# Antibody replacements against the sulfur carrier protein ThiS

The target is the bacterial sulfur carrier protein ThiS: MKIRLNGLDKGVPDGATIDALLTLYGIERAGIAVEVNREIVPKRMHAETVLAEDDSVEVVRMTGGG

The starting antibody Fv, numbered sequentially along each chain: VH: QVQLVQSGAEVKKPGASVKVSCKAFGYTFTDFVIHWVRQAPGQGLEWVGWILFKDGLTNYAQKFQGRVTMTRDTSISTAYMELSRLRSDDTAVYYCARFTIMDPEREIWGQGTMVTVSS VL: DIQMTQSPSSVSASVGDRVTIACRASESIDISLNWYQQRPGKAPQLLIYAASDLLSGVPSRFSGSGSGTDFTLTINSLQPEDFATYYCQQNKSIRGTFGGGTKLEIK

Every structure and outcome here is a computed prediction, with nothing measured in a lab.

## Light D30T

Light D30, in CDR-L1, hydrogen-bonds to the backbone of target D9 but sits near that residue's negative charge. What happens with a neutral threonine? The variant is predicted to bind worse than the start, and its pose is too uncertain to show why.

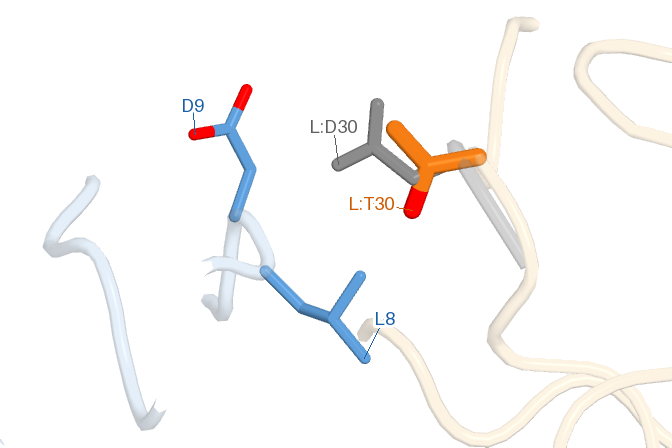
Light D30T beside target L8 and D9, with the old side chain gray, the new one orange and target residues blue. These views use one predicted model apiece and draw its polar contacts as dashes; the discussion ignores those that don't recur across predictions.

## Light N91D

Light N91, in CDR-L3, hydrogen-bonds to target K10 through both backbone and side chain. Does a negative charge opposite this lysine matter? Predicted binding hardly changes, so asparagine stays. Aspartate forms a salt bridge with K10, but hydrogen bonds to target G26 and D9 disappear elsewhere, perhaps offsetting it.

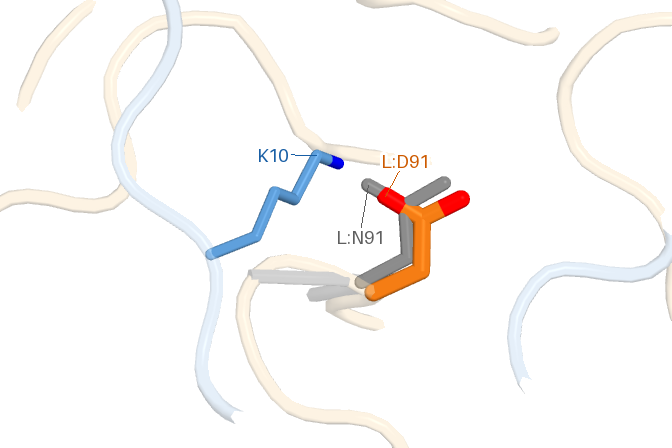
Light N91D beside target K10.

## Light I31Y

Light I31, in CDR-L1, rests against target L8. How does tyrosine fare at this hydrophobic contact? The calculation disfavors it relative to the start. No reliable pose emerges, so crowding by the larger ring is only a guess.

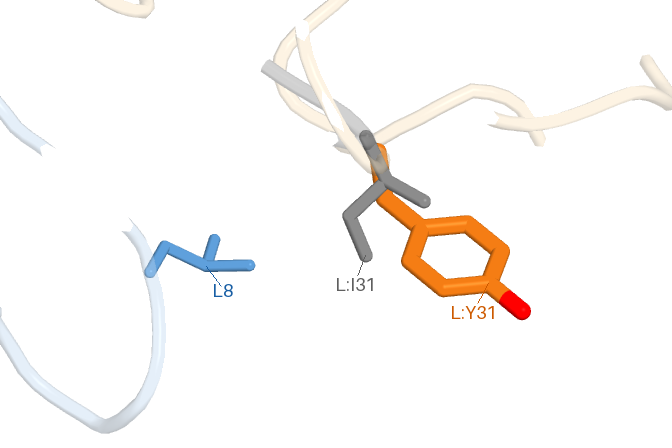
Light I31Y beside target L8.

## Light S32A

Light S32, also in CDR-L1, hydrogen-bonds to target K10. What if alanine removes its hydroxyl? The replacement is predicted to destabilize the starting complex. Its pose is uncertain, but alanine's inability to make that side-chain bond is a plausible cause.

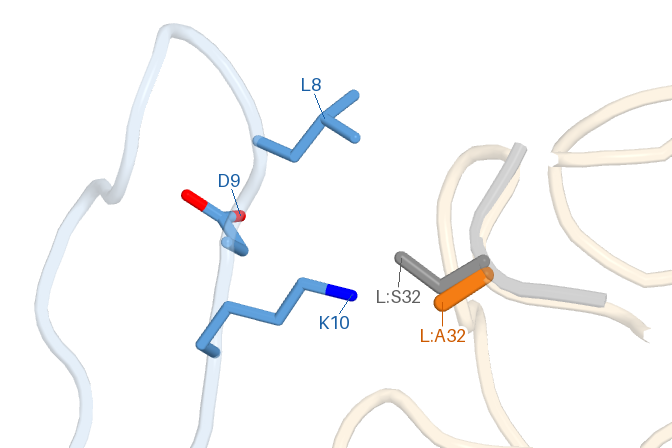
Light S32A, overlaid on the earlier design's pose, with target L8, D9 and K10.

## Heavy D31L

Heavy D31, in CDR-H1, lies against target R29 and forms a salt bridge with it. What does an uncharged leucine do here? Predicted binding is about the same, and the start remains the best design so far. The variant cannot be placed reliably, leaving its contacts unknown.

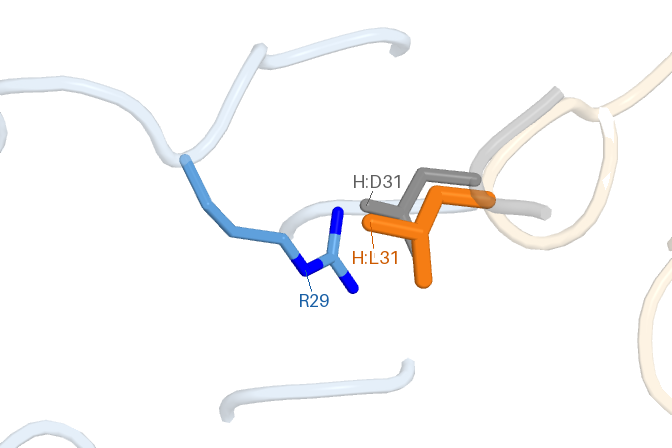
Heavy D31L beside target R29.

## Heavy V33A

Heavy V33, in CDR-H1, only grazes T23 and L24 on a target helix. What comes of shrinking it to alanine? The variant is predicted to bind far better and becomes the best design so far.

Alanine itself just brushes target T23, but other contacts shift. Heavy F32 meets target G26, heavy I101 meets target K10, and heavy D31 trades its salt bridge to target R29 for a backbone hydrogen bond. Heavy T100 loses its bond to target G26, and heavy I101 leaves target L5. The smaller side chain may let the loop settle more comfortably against the helix.

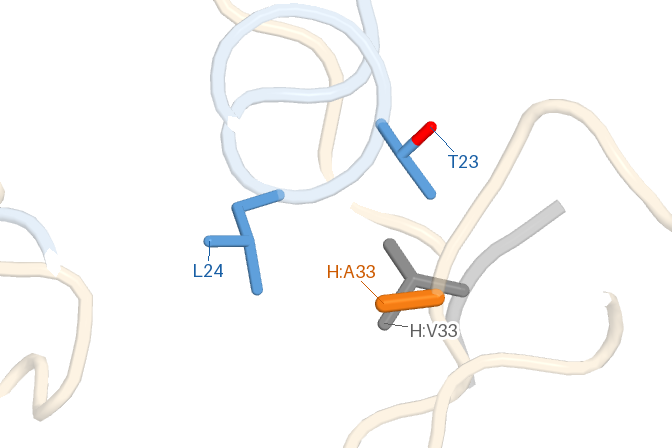
Heavy V33A beside target T23 and L24.

## Heavy F32T

Heavy F32 now lies across target loop residues G26, I27 and E28. How does threonine compare? It is predicted to bind worse, so phenylalanine stays. Threonine only skims target T23, while heavy D31's bond to target R29 and heavy K54's salt bridge to target D19 vanish. Despite some gains elsewhere, the ring's broad contact seems hard to replace.

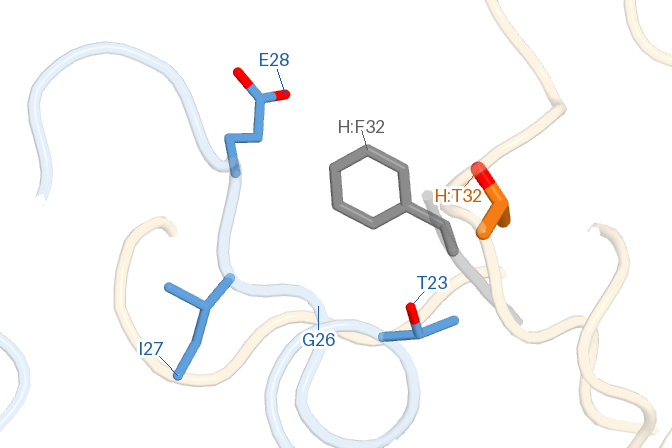
Heavy F32T with target T23, G26, I27 and E28.

## Light K92L

Light K92, in CDR-L3, touches target D9 and uses its backbone to hydrogen-bond with target G11 and Y25. What follows a change to leucine? The calculation disfavors it, and lysine is kept. All those contacts persist, so they do not explain the result, though losing a positive charge near D9 might contribute.

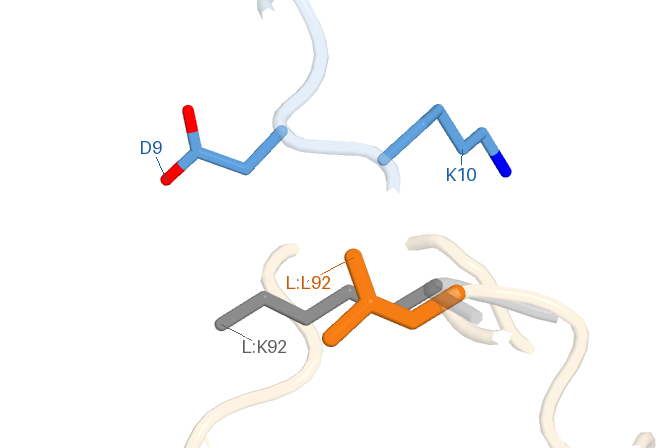
Light K92L beside target D9 and K10.

## Light D30E

Light D30 still bonds to the backbone of target D9, close to its like charge. What does the longer acid, glutamate, do? It is predicted to stabilize the complex and joins heavy V33A in the best design so far. Glutamate keeps the bond and the nearby like charge, lies against target L8 and D9, and forms a salt bridge with target R4. Its extra reach probably allows these additions.

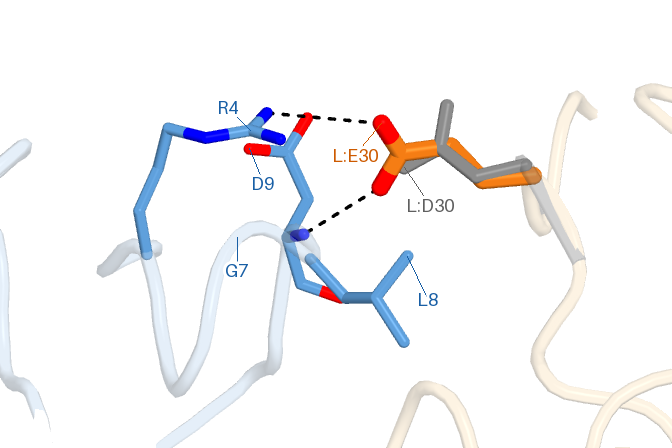
Light D30E with target R4, G7, L8 and D9.

## Heavy D31Y

Heavy D31 now touches target R29 and bonds to it through its own backbone. How does an aromatic tyrosine fare? This variant is predicted to bind worse and is set aside. Tyrosine still touches R29, but the bond is gone, and heavy F32 leaves target G26 and E28. The ring may displace CDR-H1, at a cost that new hydrogen bonds from CDR-H3 do not repay.

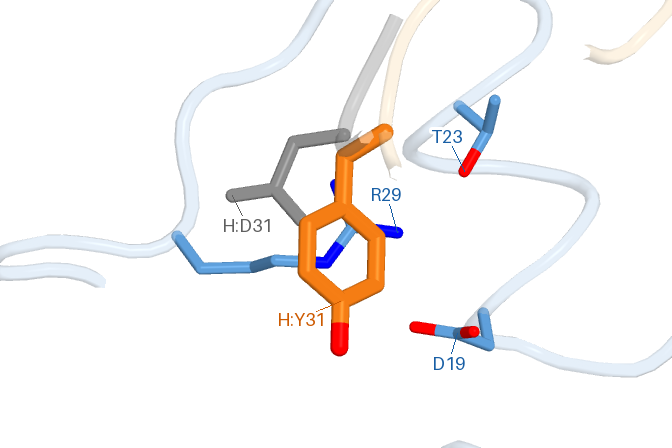
Heavy D31Y with target D19, T23 and R29.

## Light S93D

Light S93, in CDR-L3, has only glancing contact with target G11 and Y25. Does aspartate make a difference? The calculation finds little, so serine stays. Aspartate is just as peripheral, which may explain the tolerance, and a new backbone bond from heavy D31 to target T23 brings no evident benefit.

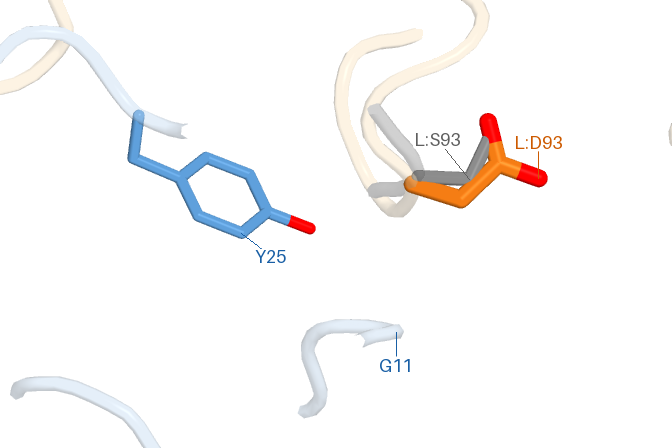
Light S93D beside target G11 and Y25.

## Light E30Q

Light E30 pairs with target R4, touches target L8 and D9, and bonds to the D9 backbone. What if glutamine removes the charge? Predicted binding is essentially unchanged, and glutamate is retained. Glutamine loses both the salt bridge and the repulsion from D9 while keeping the other contacts. Either the charge effects cancel, or reach and hydrogen bonding may simply matter more.

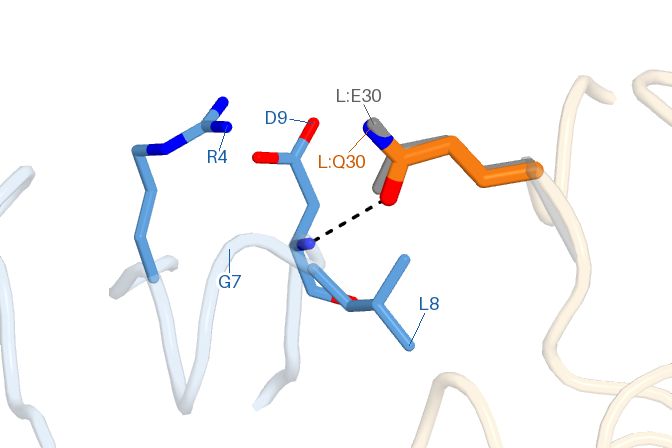
Light E30Q with target R4, G7, L8 and D9.

## Heavy D31E

Heavy D31 holds target R29 through close contact and a backbone hydrogen bond. What happens when this acid is lengthened? The calculation has no clear preference, so aspartate remains. Glutamate preserves both interactions, and its added length appears to find no new partner.

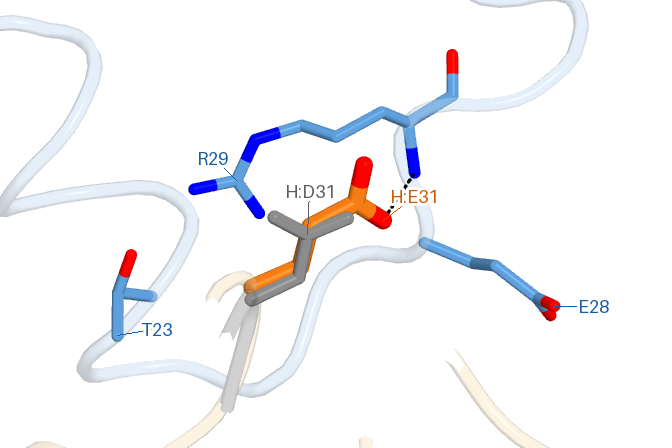
Heavy D31E with target T23, E28 and R29.

## Heavy D31W

With heavy D31 still bonded to target R29, what does tryptophan do in its place? It is predicted to destabilize the complex and is dropped. Like tyrosine, it touches R29 without the backbone bond, and heavy I101 shifts from target K10 to L5. Since glutamate and, in the starting design, leucine are tolerated, aromatic bulk is a likelier problem than lost charge.

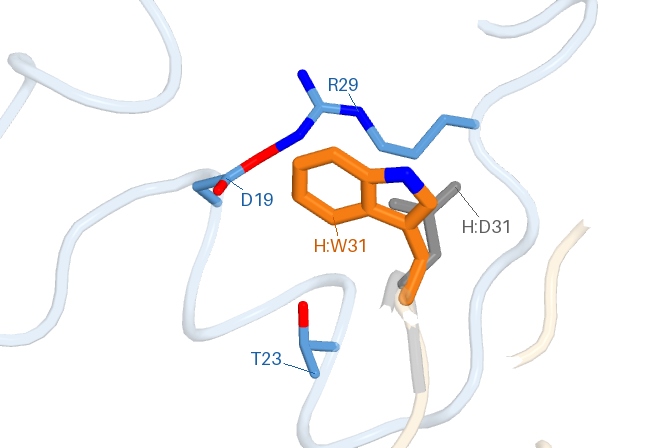
Heavy D31W with target D19, T23 and R29.

## Light E30K

Light E30 sits near both the positive R4 and the negative D9 of the target. What does reversing its charge do? The variant is predicted to bind far worse, so glutamate stays. Lysine touches target L8 and forms a salt bridge with D9, but loses the R4 pairing and the bond to the D9 backbone. Its amine cannot accept a hydrogen bond and may be repelled by R4, which could outweigh the new bridge.

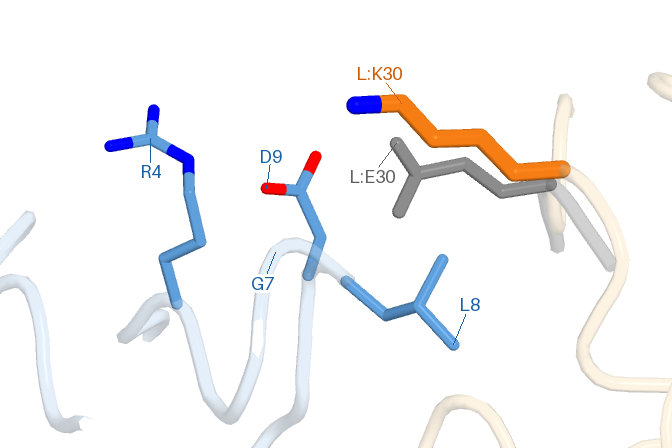
Light E30K with target R4, G7, L8 and D9.

## Heavy A33H

Heavy A33 makes only light contact with target T23. How does histidine fare there? The calculation strongly disfavors it, and alanine is kept. There is no trustworthy pose, but alanine's advantage over both valine and histidine suggests that space is tight.

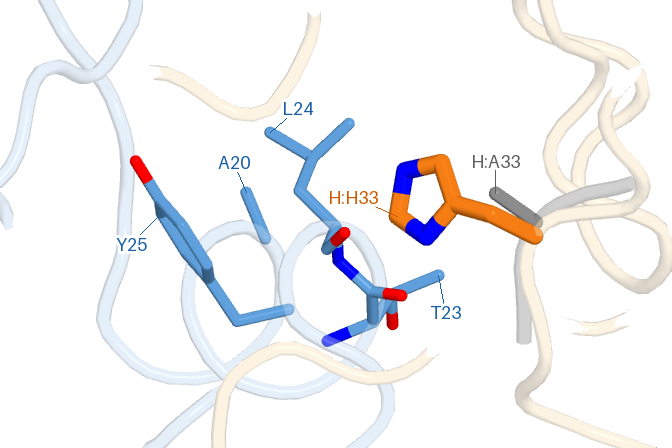
Heavy A33H, overlaid on the earlier design's pose, with target A20, T23, L24 and Y25.

## Heavy F53P

Heavy F53, in CDR-H2, has no consistent contact with the target. What happens with proline? The replacement is predicted to stabilize the complex greatly and is carried into the best design so far.

Proline only grazes target T23, but heavy A33 now meets target L24 and heavy L57 meets target P13. Light I94 moves from target P13, L24 and Y25 to G11. Restricting the backbone or removing the bulky phenyl ring may let the antibody seat differently, and this trial cannot separate the two.

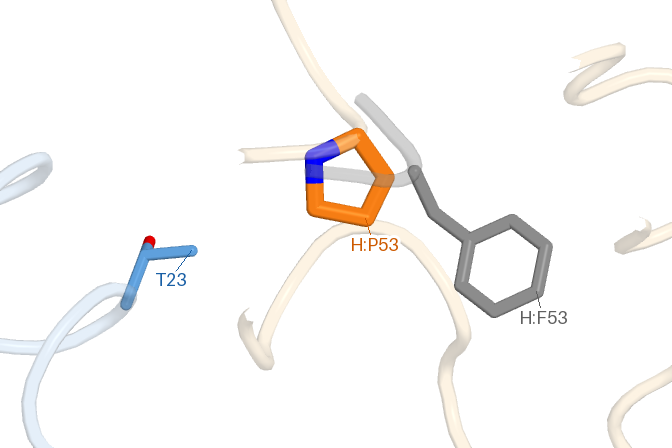
Heavy F53P beside target T23.

## Heavy R106S

Heavy R106, in CDR-H3, forms a salt bridge with target E28. What does a short, neutral serine change? Predicted binding stays about level, and arginine is retained. Serine makes no lasting target contact, while heavy F32 picks up target I27. The bridge may contribute little, or the added contact may compensate.

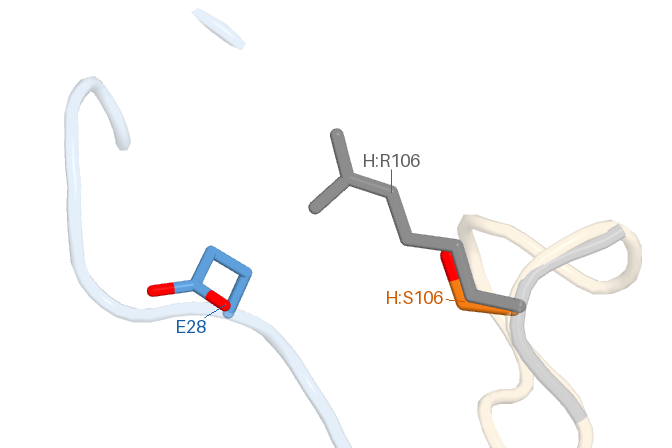
Heavy R106S beside target E28.

## Heavy V33A, heavy F53P and light D30E together

The best design overall carries these three replacements. It is predicted to bind far better than the start, with a confidently modelled interface.

Its sequence is: VH: QVQLVQSGAEVKKPGASVKVSCKAFGYTFTDFAIHWVRQAPGQGLEWVGWILPKDGLTNYAQKFQGRVTMTRDTSISTAYMELSRLRSDDTAVYYCARFTIMDPEREIWGQGTMVTVSS VL: DIQMTQSPSSVSASVGDRVTIACRASESIEISLNWYQQRPGKAPQLLIYAASDLLSGVPSRFSGSGSGTDFTLTINSLQPEDFATYYCQQNKSIRGTFGGGTKLEIK

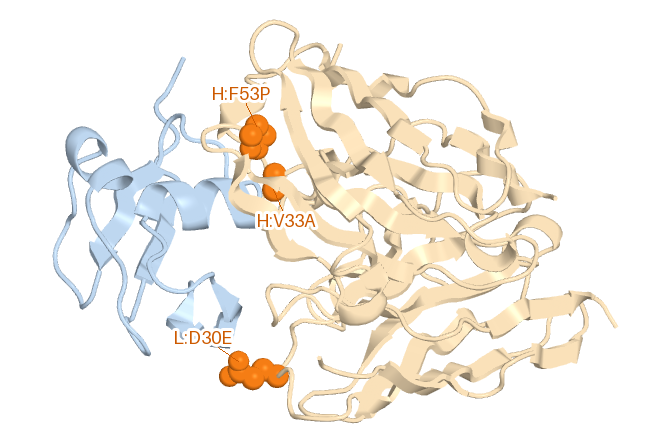
The whole final complex, with the target pale blue, the antibody pale orange and side chains that differ from the start as orange spheres.

## What ThiS wants from a binder

The predictions favor a close fit against the target helix at T23 and L24, with a small alanine at heavy 33 and proline at heavy 53. Both large gains come from side chains that scarcely touch the target themselves. Along the adjoining target loop, the calculation prefers phenylalanine to threonine at heavy 32, and a nonaromatic residue at heavy 31 beside target R29.

On the target strands, it favors a long hydrogen-bond acceptor, glutamate or glutamine, at light 30. It also favors keeping the aliphatic light I31 against target L8, the hydroxyl of light S32 at target K10, and light K92 near target D9. Light 91 accepts asparagine or aspartate.

In the final model, heavy W50 and L52 cover target L24, heavy I101 and M102 cover target I27, and heavy K54 and D103 pair with target D19 and R61, respectively. No trial tests these positions.

The predictions argue against bulk at heavy 33, large aromatic rings at heavy or light 31, and threonine or lysine at light 30. A salt bridge alone is a poor guide here, since adding one at light 91 or removing one at heavy 106 leaves predicted binding about the same.